Researcher: The target is a carboxymuconolactone decarboxylase-like domain-containing protein, and the sequence I have may be only one domain of it. The binder is an 85-residue minibinder.

Target sequence: MNARLDYFANPVGGKFMRPLISAGKGLADSPLSLTIQELVRMRASQINGCAVCLDIHTKEAAAAGETDVRINLVAVWREATVFSEAERAALEVTEQACRMADGGGVTDEAWANAAKHFDEDQLAALVGVISLINAFNRVNAIVQNPGGDYRVGQFA

Starting binder sequence: SKEEEVFMQLLREQDKLAEEAGKPVKPSDQMKPGRSARSVVASQLPFMSDEELKKLLEMAEKLEKEHGEVRGPLRRFKKWIRDLL

Modelled complex:
């Protein structure tokens, strides 16, 4: 299975992506836990149908200690018992943010609930992770980059 | 081809830089049948640090001096690195 365009190897594509990759490294240094960041990335990638992003982030989450059960249950987090209230608050904001066109966006209630668990710096990181993964999801899905071949650390 | 050989040298330099950075995966592991060394080298550029890009640029300059027959591709490659910096 081949992508429509070798985006990262294209001069225009690479120039566009490099600042986004750098922004992702900045989020890794943020006060929002890596556990929550990867849950957000996995859920957004499921919603947006990005195979390569889900491949990357399920494997990176597992390498960082995430369990098979939690990874598999992200898709149905609303009725899963394995996520903390903080994790659920982050996932609710993610769910709504990924469906803005169809769902009206992030509600005041979802935001207020997230604010009970996260300070302003953590909320800024949450918004950043959601926004950035959606950009990566769109690039990869538009050009149909396939999932399955990612190796942990490949893009570190 | 000579172009392929030269870009394989650049790919080996990327492997060295990744090893020096402690990365667990080598860029050359992305080589697959039907994919050129140039393509693999190019795909790695957005993930490289400024310091790594500068080192790769130095290697490209050295290879250009040694391999005038591939000057065109190497000049385009060097321009791309400079545009990222």
């Amino acid at each position: 299975m081949n992508a429509r365009l070798d985006y990262f190897a294209n001069p225009v594509g690479g120039k566009f992506m490099r600042p986004l990759i750098s922004a992702g490294k900045g989020l890794a240094d943020s006060p929002l836990s890596l556990t929550i960041q990867e849950l957000v990335r996995m859920r957004a990638s499921q919603i947006n149908g990005c195979a390569v992003c889900l491949d990357i982030h399920t494997k990176e989450a597992a390498a960082a200690g995430e369990t098979d059960v939690r990874i598999n249950l992200v898709a149905v987090w609303r009725e899963a018992t394995v996520f903390s209230e903080a994790e659920r608050a982050a996932l609710e904001v993610t769910e709504q943010a990924c469906r803005m066109a169809d769902g009206g966006g992030v509600t005041d209630e979802a935001w207020a609930n997230a604010a009970k668990h996260f300070d302003e710096d953590q909320l800024a990181a949450l918004v950043g992770v959601i926004s950035l993964i959606n950009a990566f999801n769109r690039v990869n899905a538009i050009v149909q980059n396939p999932g399955g071949d990612y190796r942990v650390g490949q893009f570190a | 081809s000579k172009e392929e050989e030269v870009f394989m040298q650049l790919l080996r330099e990327q492997d060295k830089l990744a090893e020096e950075a402690g990365k667990p995966v080598k860029p050359s592991d992305q080589m697959k049948p039907g994919r050129s060394a140039r393509s693999v080298v190019a795909s790695q550029l957005p993930f490289m640090s400024d310091e790594e890009l500068k080192k790769l640029l130095e290697m490209a300059e050295k290879l250009e001096k040694e391999h005038g027959e591939v000057r065109g591709p190497l000049r385009r490659f060097k321009k791309w690195i400079r545009d990222l910096l």

Which part of the target does the binder sit on?

Modeller: It sits on a patch made from two stretches of the target. One is near the start of the chain: Asp6, Phe8, Ala9, Asn10, Pro11, Gly14, Lys15, Arg18, Ile21 and Lys25. The other is a loop near the end, from Asp149 to Ala156, which includes Arg151 and Gln154. So the site mixes small and greasy surface with charges of both signs. Everything here, structures and binding effects alike, is computed from predicted models; none of it is measured.

Researcher: And how does the starting binder cover it?

Modeller: Its loop from Lys23 to Arg35 lies along the target's late loop, with Asp29 in a salt bridge to target Arg151. Helix 2 brings Ala42, Pro46 and Phe47 against the target's Phe8, Ala9 and Gly14. Helix 4 adds Trp80 and Leu84 near target Pro11, Lys15 and Arg18.

Researcher: The first candidate combines p.Gln9Pro and p.Gln30Met. Gln9, in helix 1, has no steady contact with the target. Gln30, in the loop, hydrogen-bonds to target Gln154 and packs against it. What happens?

Modeller: This candidate ranks better than the start and becomes the best design so far. Met30 still packs on target Gln154 but the hydrogen bond is gone, and Pro9 touches nothing steadily. The contacts don't explain the gain, and the pair can't be split, so neither mutation earns the credit alone.

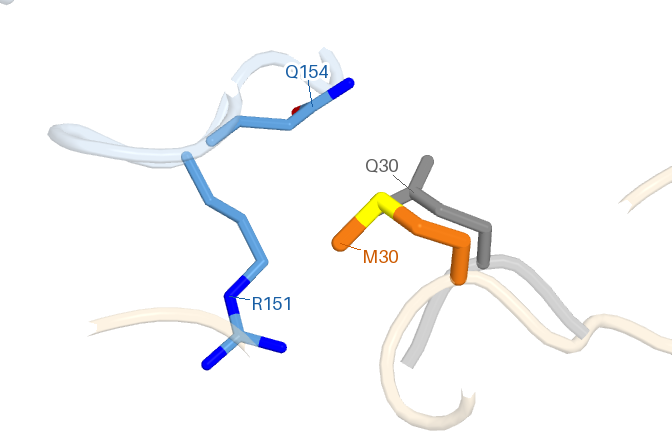
Close-up of p.Gln30Met, with the old side chain in gray, the new one in orange and target residues Arg151 and Gln154 in blue. Here and below, any dashes link polar atoms that lie close in one sampled model; only those that persist from model to model count as bonds in the text.

Researcher: Now p.Asp29Glu with p.Ala42Ser. Asp29 holds the salt bridge to target Arg151 and packs on it; Ala42, in helix 2, packs on target Ala9. Both replacements look mild.

Modeller: The candidate ranks level with the best design so far, which stays as it is. Glu29 keeps the salt bridge, though with less packing on Arg151, and Ser42 still rests on Ala9. A likely reason is that both swaps preserve the essentials: an acid facing an arginine, and a small residue beside an alanine.

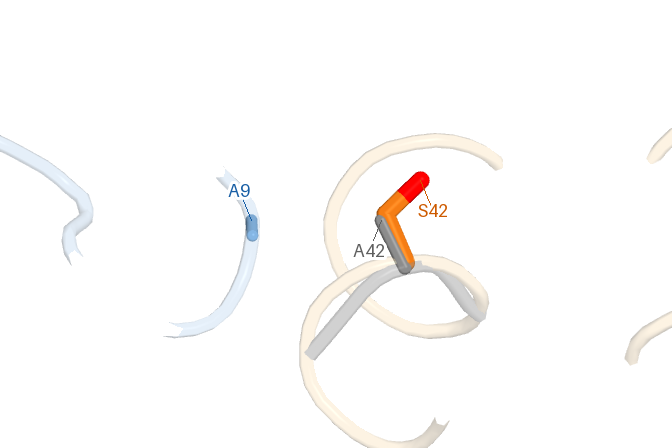
Close-up of p.Ala42Ser beside target Ala9.

Researcher: Next, p.Lys23Glu and p.Leu84Phe. Lys23 starts the contact loop and packs on target Ala156. Leu84, near the end of helix 4, packs on target Lys15 and Arg18, and its backbone hydrogen-bonds to Arg18. Does a bigger, aromatic side chain help there?

Modeller: Not in this combination: the predicted effect is negative, and the mutations are dropped. Glu23 still packs on Ala156, while Phe84 keeps the old contacts and adds Gly14. More contact has not meant a better rank. Perhaps Phe is simply too bulky for that spot, but the charge reversal at position 23 could be to blame instead.

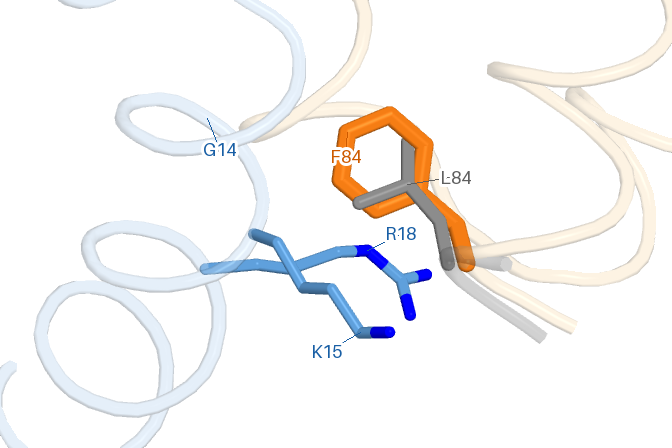
Close-up of p.Leu84Phe near target residues Gly14, Lys15 and Arg18.

Researcher: Then p.Ser43Met with p.Trp80Ile. Ser43, in helix 2, only grazes target Phe8 and Ala9. Trp80, in helix 4, packs on target Ala9, Asn10 and Pro11.

Modeller: There is no real change in rank, so the best design so far is kept. Met43 makes the same faint contacts as Ser43. Ile80 retains only Pro11, probably because it is much smaller than Trp. Losing two of the tryptophan's neighbours at no visible cost suggests that its bulk contributes little here, unless Met43 is compensating.

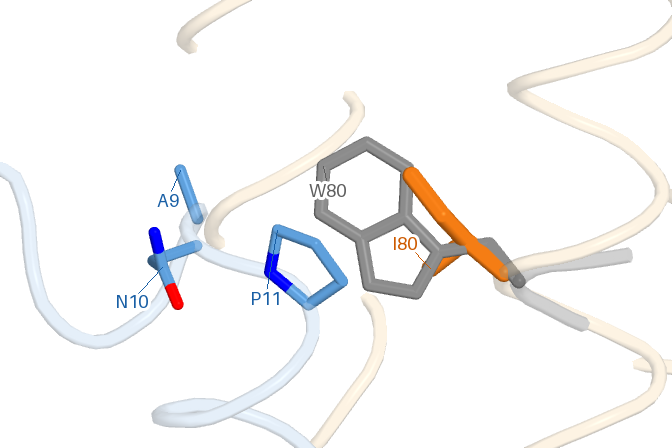
Close-up of p.Trp80Ile near target residues Ala9, Asn10 and Pro11.

Researcher: Back to the loop, with p.Lys23Val and p.Val25Lys. Lys23 packs on target Ala156, and Val25 packs on target Gly153 and Gln154.

Modeller: The candidate ranks worse and is set aside. Val23 still covers Ala156. Lys25 gains a hydrogen bond to Gln154 but now lies against Arg151, and the binder's own Asp29 loses its packing on that arginine. The likely problem is two positive charges close together, although the change at Lys23 may also contribute.

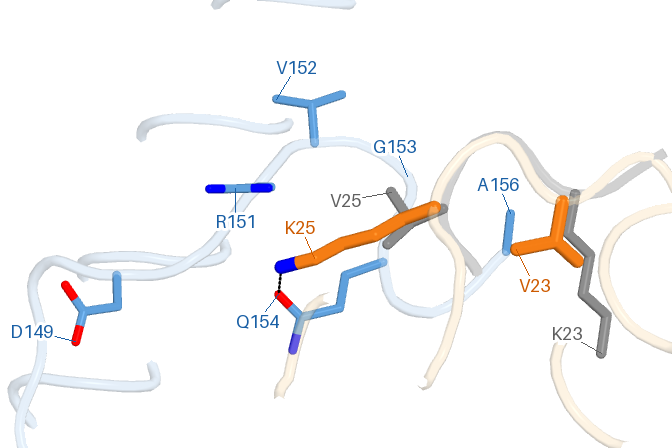
Close-up of p.Lys23Val and p.Val25Lys near target residues Asp149 to Ala156, including Arg151 and Gln154.

Researcher: A single mutation now: p.Trp80Gln. Trp80 is still packing on target Ala9, Asn10 and Pro11. This swaps a large aromatic for a polar chain.

Modeller: The predicted effect is positive, and this becomes the best design so far. Gln80 keeps its packing on Pro11, and its side chain hydrogen-bonds to the backbone of Ala9. That new polar contact probably makes up for the lost bulk, and since this is the only change, the gain belongs to it.

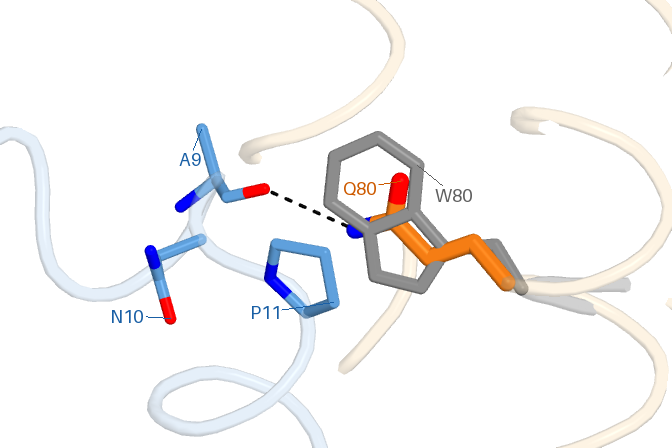
Close-up of p.Trp80Gln near target residues Ala9, Asn10 and Pro11.

Researcher: Another single one: p.Asp83Gln. Asp83, also in helix 4, lies at the edge and only lightly touches target Lys15.

Modeller: It ranks about even, and the best design so far doesn't change. Gln83 brushes Pro11 as well as Lys15, again weakly. A residue with so little contact probably has little influence, whether charged or not.

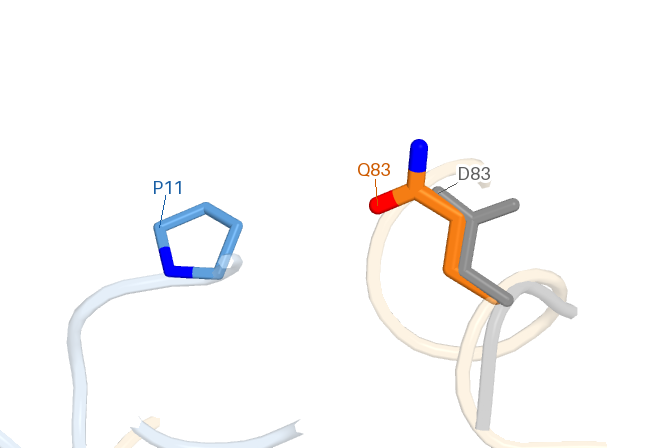
Close-up of p.Asp83Gln beside target Pro11.

Researcher: Then p.Val25Ile and p.Ser43Asp. Val25 packs on target Gly153 and Gln154, and Ser43 now packs on target Ala9. The first mutation adds just one carbon.

Modeller: Even so, the candidate ranks far worse and is rejected. Ile25 packs on Arg151 and Gln154 but no longer on Gly153, Asp29 loses its packing on Arg151, and Asp43 merely grazes Phe8 and Ala9. A charged side chain beside those nonpolar residues is a plausible cause, but the pair leaves the blame shared.

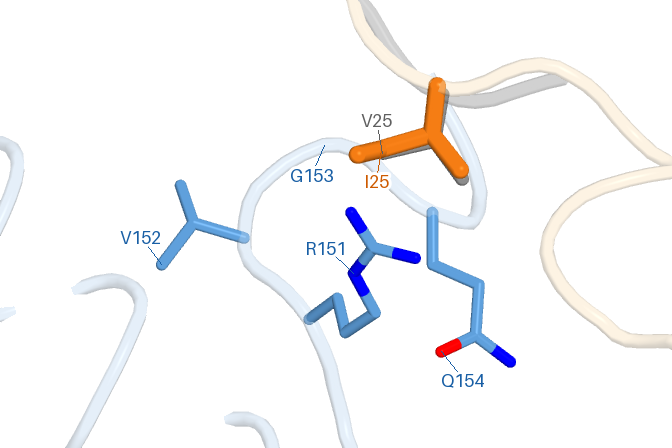
Close-up of p.Val25Ile near target residues Arg151, Val152, Gly153 and Gln154.

Researcher: The next pair is p.Val25Ala and p.Asp29Lys. Val25 packs on target Gly153 and Gln154; Asp29 packs on target Arg151 and forms the salt bridge with it.

Modeller: A large negative effect is predicted, so neither mutation is carried forward. Ala25 and Lys29 both lack steady contact with the target. The damage spreads too: Met30 loses Gln154, Lys32 loses its salt bridge to target Asp149, and Leu84 loses Lys15. Putting a positive charge where an acid faced Arg151 would be expected to repel, though shrinking Val25 may add to the harm.

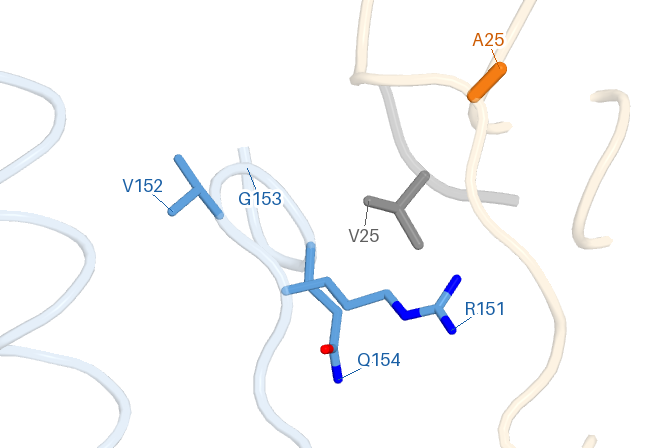
Close-up of p.Val25Ala near target residues Arg151, Val152, Gly153 and Gln154.

Researcher: Now the end of helix 2: p.Pro46Asp with p.Met48Leu. Pro46 packs on target Phe8, Gly14 and Arg18. Met48, just after the helix, hydrogen-bonds to Arg18 through its backbone.

Modeller: This one ranks far worse, and the best design so far stands. The model can't place the candidate on the target with any confidence, so its new contacts can't be read. Replacing nonpolar Pro with charged Asp next to Phe8 may be the larger disturbance, but nothing here separates it from p.Met48Leu.

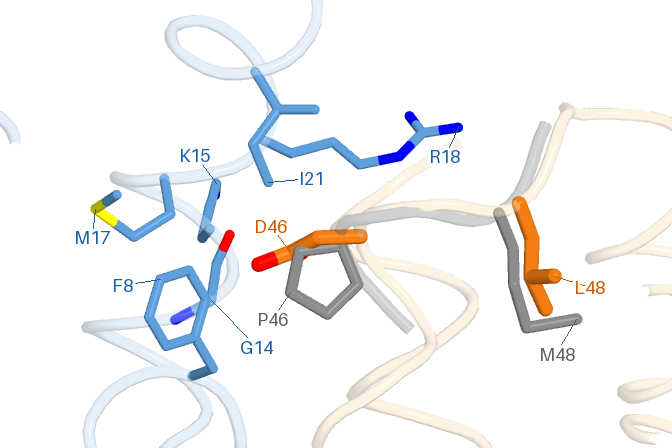
Close-up of p.Pro46Asp and p.Met48Leu, with the variant laid onto the earlier design's pose, near target residues including Phe8, Gly14 and Arg18.

Researcher: Position 29 returns, with p.Asp29Glu alongside p.Ala42Lys. Asp29 again holds target Arg151 by packing and a salt bridge, and Ala42 packs on target Ala9.

Modeller: The candidate ranks better, and both mutations enter the best design so far. Glu29 keeps both the packing and the salt bridge, and Lys42 still packs on Ala9. The listed contacts are therefore unchanged and don't account for the gain. Glu29 with Ser42 made no difference earlier, which points towards Lys42, but that test was made before Gln80 was in place.

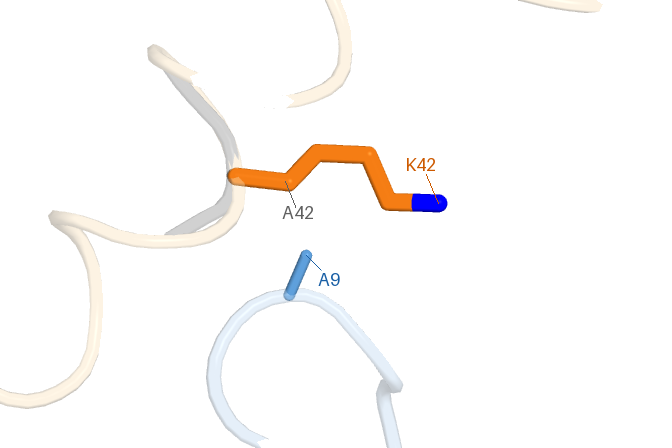
Close-up of p.Ala42Lys beside target Ala9.

Researcher: Then p.Lys23Gln and p.Leu84Met. Lys23 packs on target Ala156; Leu84 packs on target Lys15 and Arg18, with its backbone hydrogen bond to Arg18.

Modeller: The predicted effect is negative, and the best design so far is retained. Gln23 still sits on Ala156. Met84 keeps Arg18 and the backbone bond but trades Lys15 for Gly14. Losing that packing on Lys15 may matter, yet the loss of charge at position 23 can't be excluded.

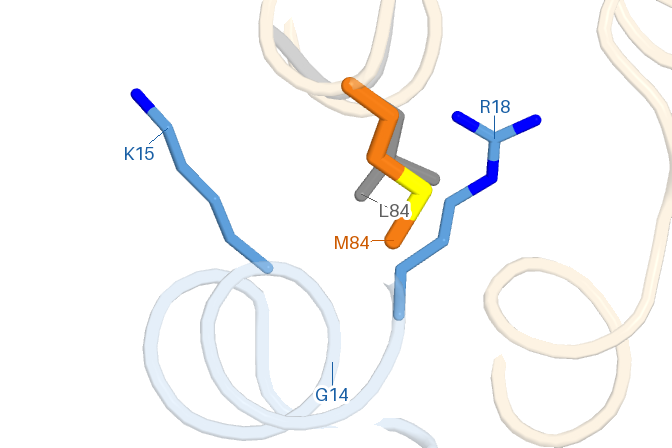
Close-up of p.Leu84Met near target residues Gly14, Lys15 and Arg18.

Researcher: What about p.Glu29Ser with p.Gln80Ile? Glu29 packs on target Arg151 and pairs with its charge. Gln80 packs on target Pro11 and hydrogen-bonds to the backbone of Ala9.

Modeller: The candidate ranks far worse and goes no further. Ser29 hardly reaches Arg151 and Gln154, and Ile80 keeps only Pro11. Nearby, Val25 loses both Arg151 and Gln154, while Lys26 picks up packing on Gln154. Neither new side chain can replace the polar contact it removes, which probably explains much of the drop, in shares that remain unknown.

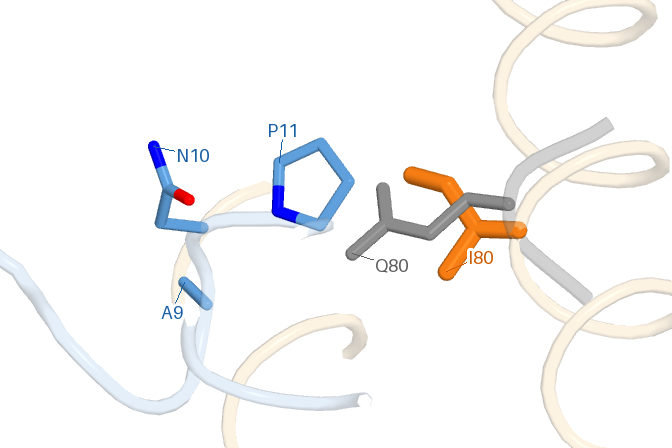
Close-up of p.Gln80Ile near target residues Ala9, Asn10 and Pro11.

Researcher: Position 84 by itself: p.Leu84Gln. The leucine packs on target Lys15 and Arg18, and its backbone bonds to Arg18.

Modeller: It ranks worse, so Leu84 stays. Gln84 keeps the backbone hydrogen bond and the packing on Arg18 but loses Lys15. With no partner mutation to confuse matters, the likely reason is that a polar side chain packs less well here than leucine.

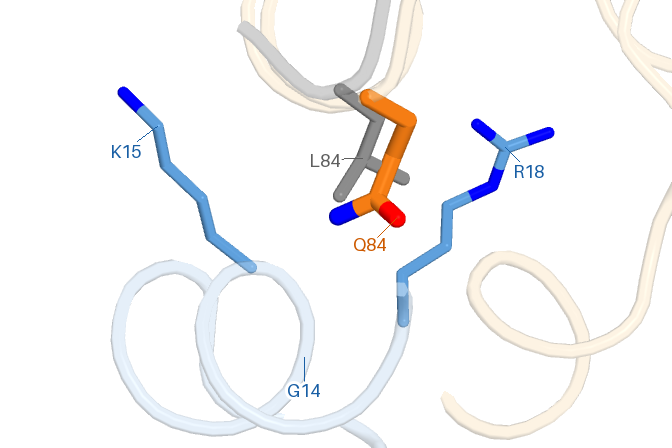
Close-up of p.Leu84Gln near target residues Gly14, Lys15 and Arg18.

Researcher: And p.Ser43Val, also alone? Ser43 packs on target Ala9.

Modeller: The predicted effect is negative, and Ser43 is kept. Val43 makes only faint contacts, with Asp6, Phe8, Ala9 and Phe155, and the binder's Arg35 loses its salt bridge to Asp6. The bulkier side chain may disturb its surroundings, costing more than its greasiness gains.

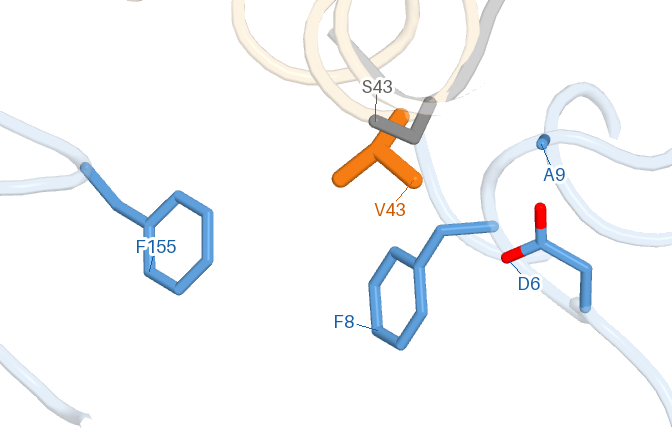
Close-up of p.Ser43Val near target residues Asp6, Phe8, Ala9 and Phe155.

Researcher: Which design comes out on top overall?

Modeller: The one carrying p.Gln9Pro, p.Asp29Glu, p.Gln30Met, p.Ala42Lys and p.Trp80Gln. It ranks far better than the start, and its predicted interface is confident.

Final binder sequence: SKEEEVFMPLLREQDKLAEEAGKPVKPSEMMKPGRSARSVVKSQLPFMSDEELKKLLEMAEKLEKEHGEVRGPLRRFKKQIRDLL

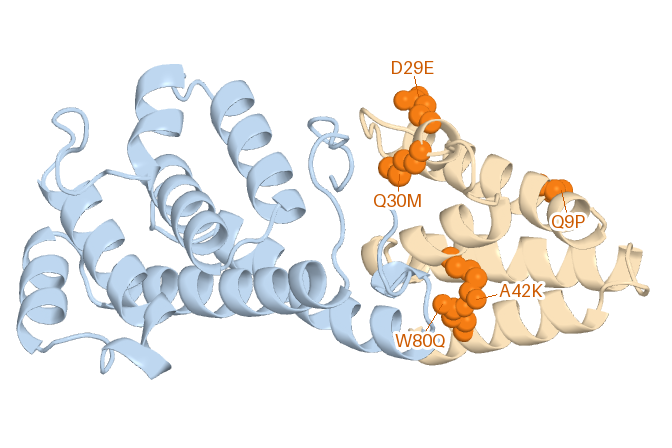
The whole final complex, with the target in pale blue, the binder in pale orange and the side chains that differ from the start as orange spheres.

Researcher: So what does this target want from a binder?

Modeller: The predictions favor an acid at position 29, facing target Arg151. Asp and Glu both serve, while Lys and Ser came with large drops, each alongside another mutation. At position 25 they favor a modest nonpolar residue, Val; Lys, Ile and Ala all did worse, though always in pairs.

At position 80, a side chain that can hydrogen-bond to the backbone of Ala9 while packing on Pro11 is favored, and Gln does both. At position 84, Leu is preferred: Gln alone is worse, and Phe and Met fell short in pairs. Position 43 suits small Ser better than Val, and Asp looks risky there.

Researcher: Where is the advice weaker?

Modeller: Lys42 and Met30 each arrived with a partner, so their value is likely but unproven. Keeping Lys23 is sensible, since Glu, Val and Gln all appeared in worse candidates, but never alone. Keeping Pro46 and Met48 is also prudent, as changing both lost the predicted placement. Lys32, Arg35, Ser39, Phe47 and Asp50 make contacts worth preserving, but were never varied.

Above all, avoid positive charge near Arg151, and don't assume that more bulk or more contacts means a better predicted binder.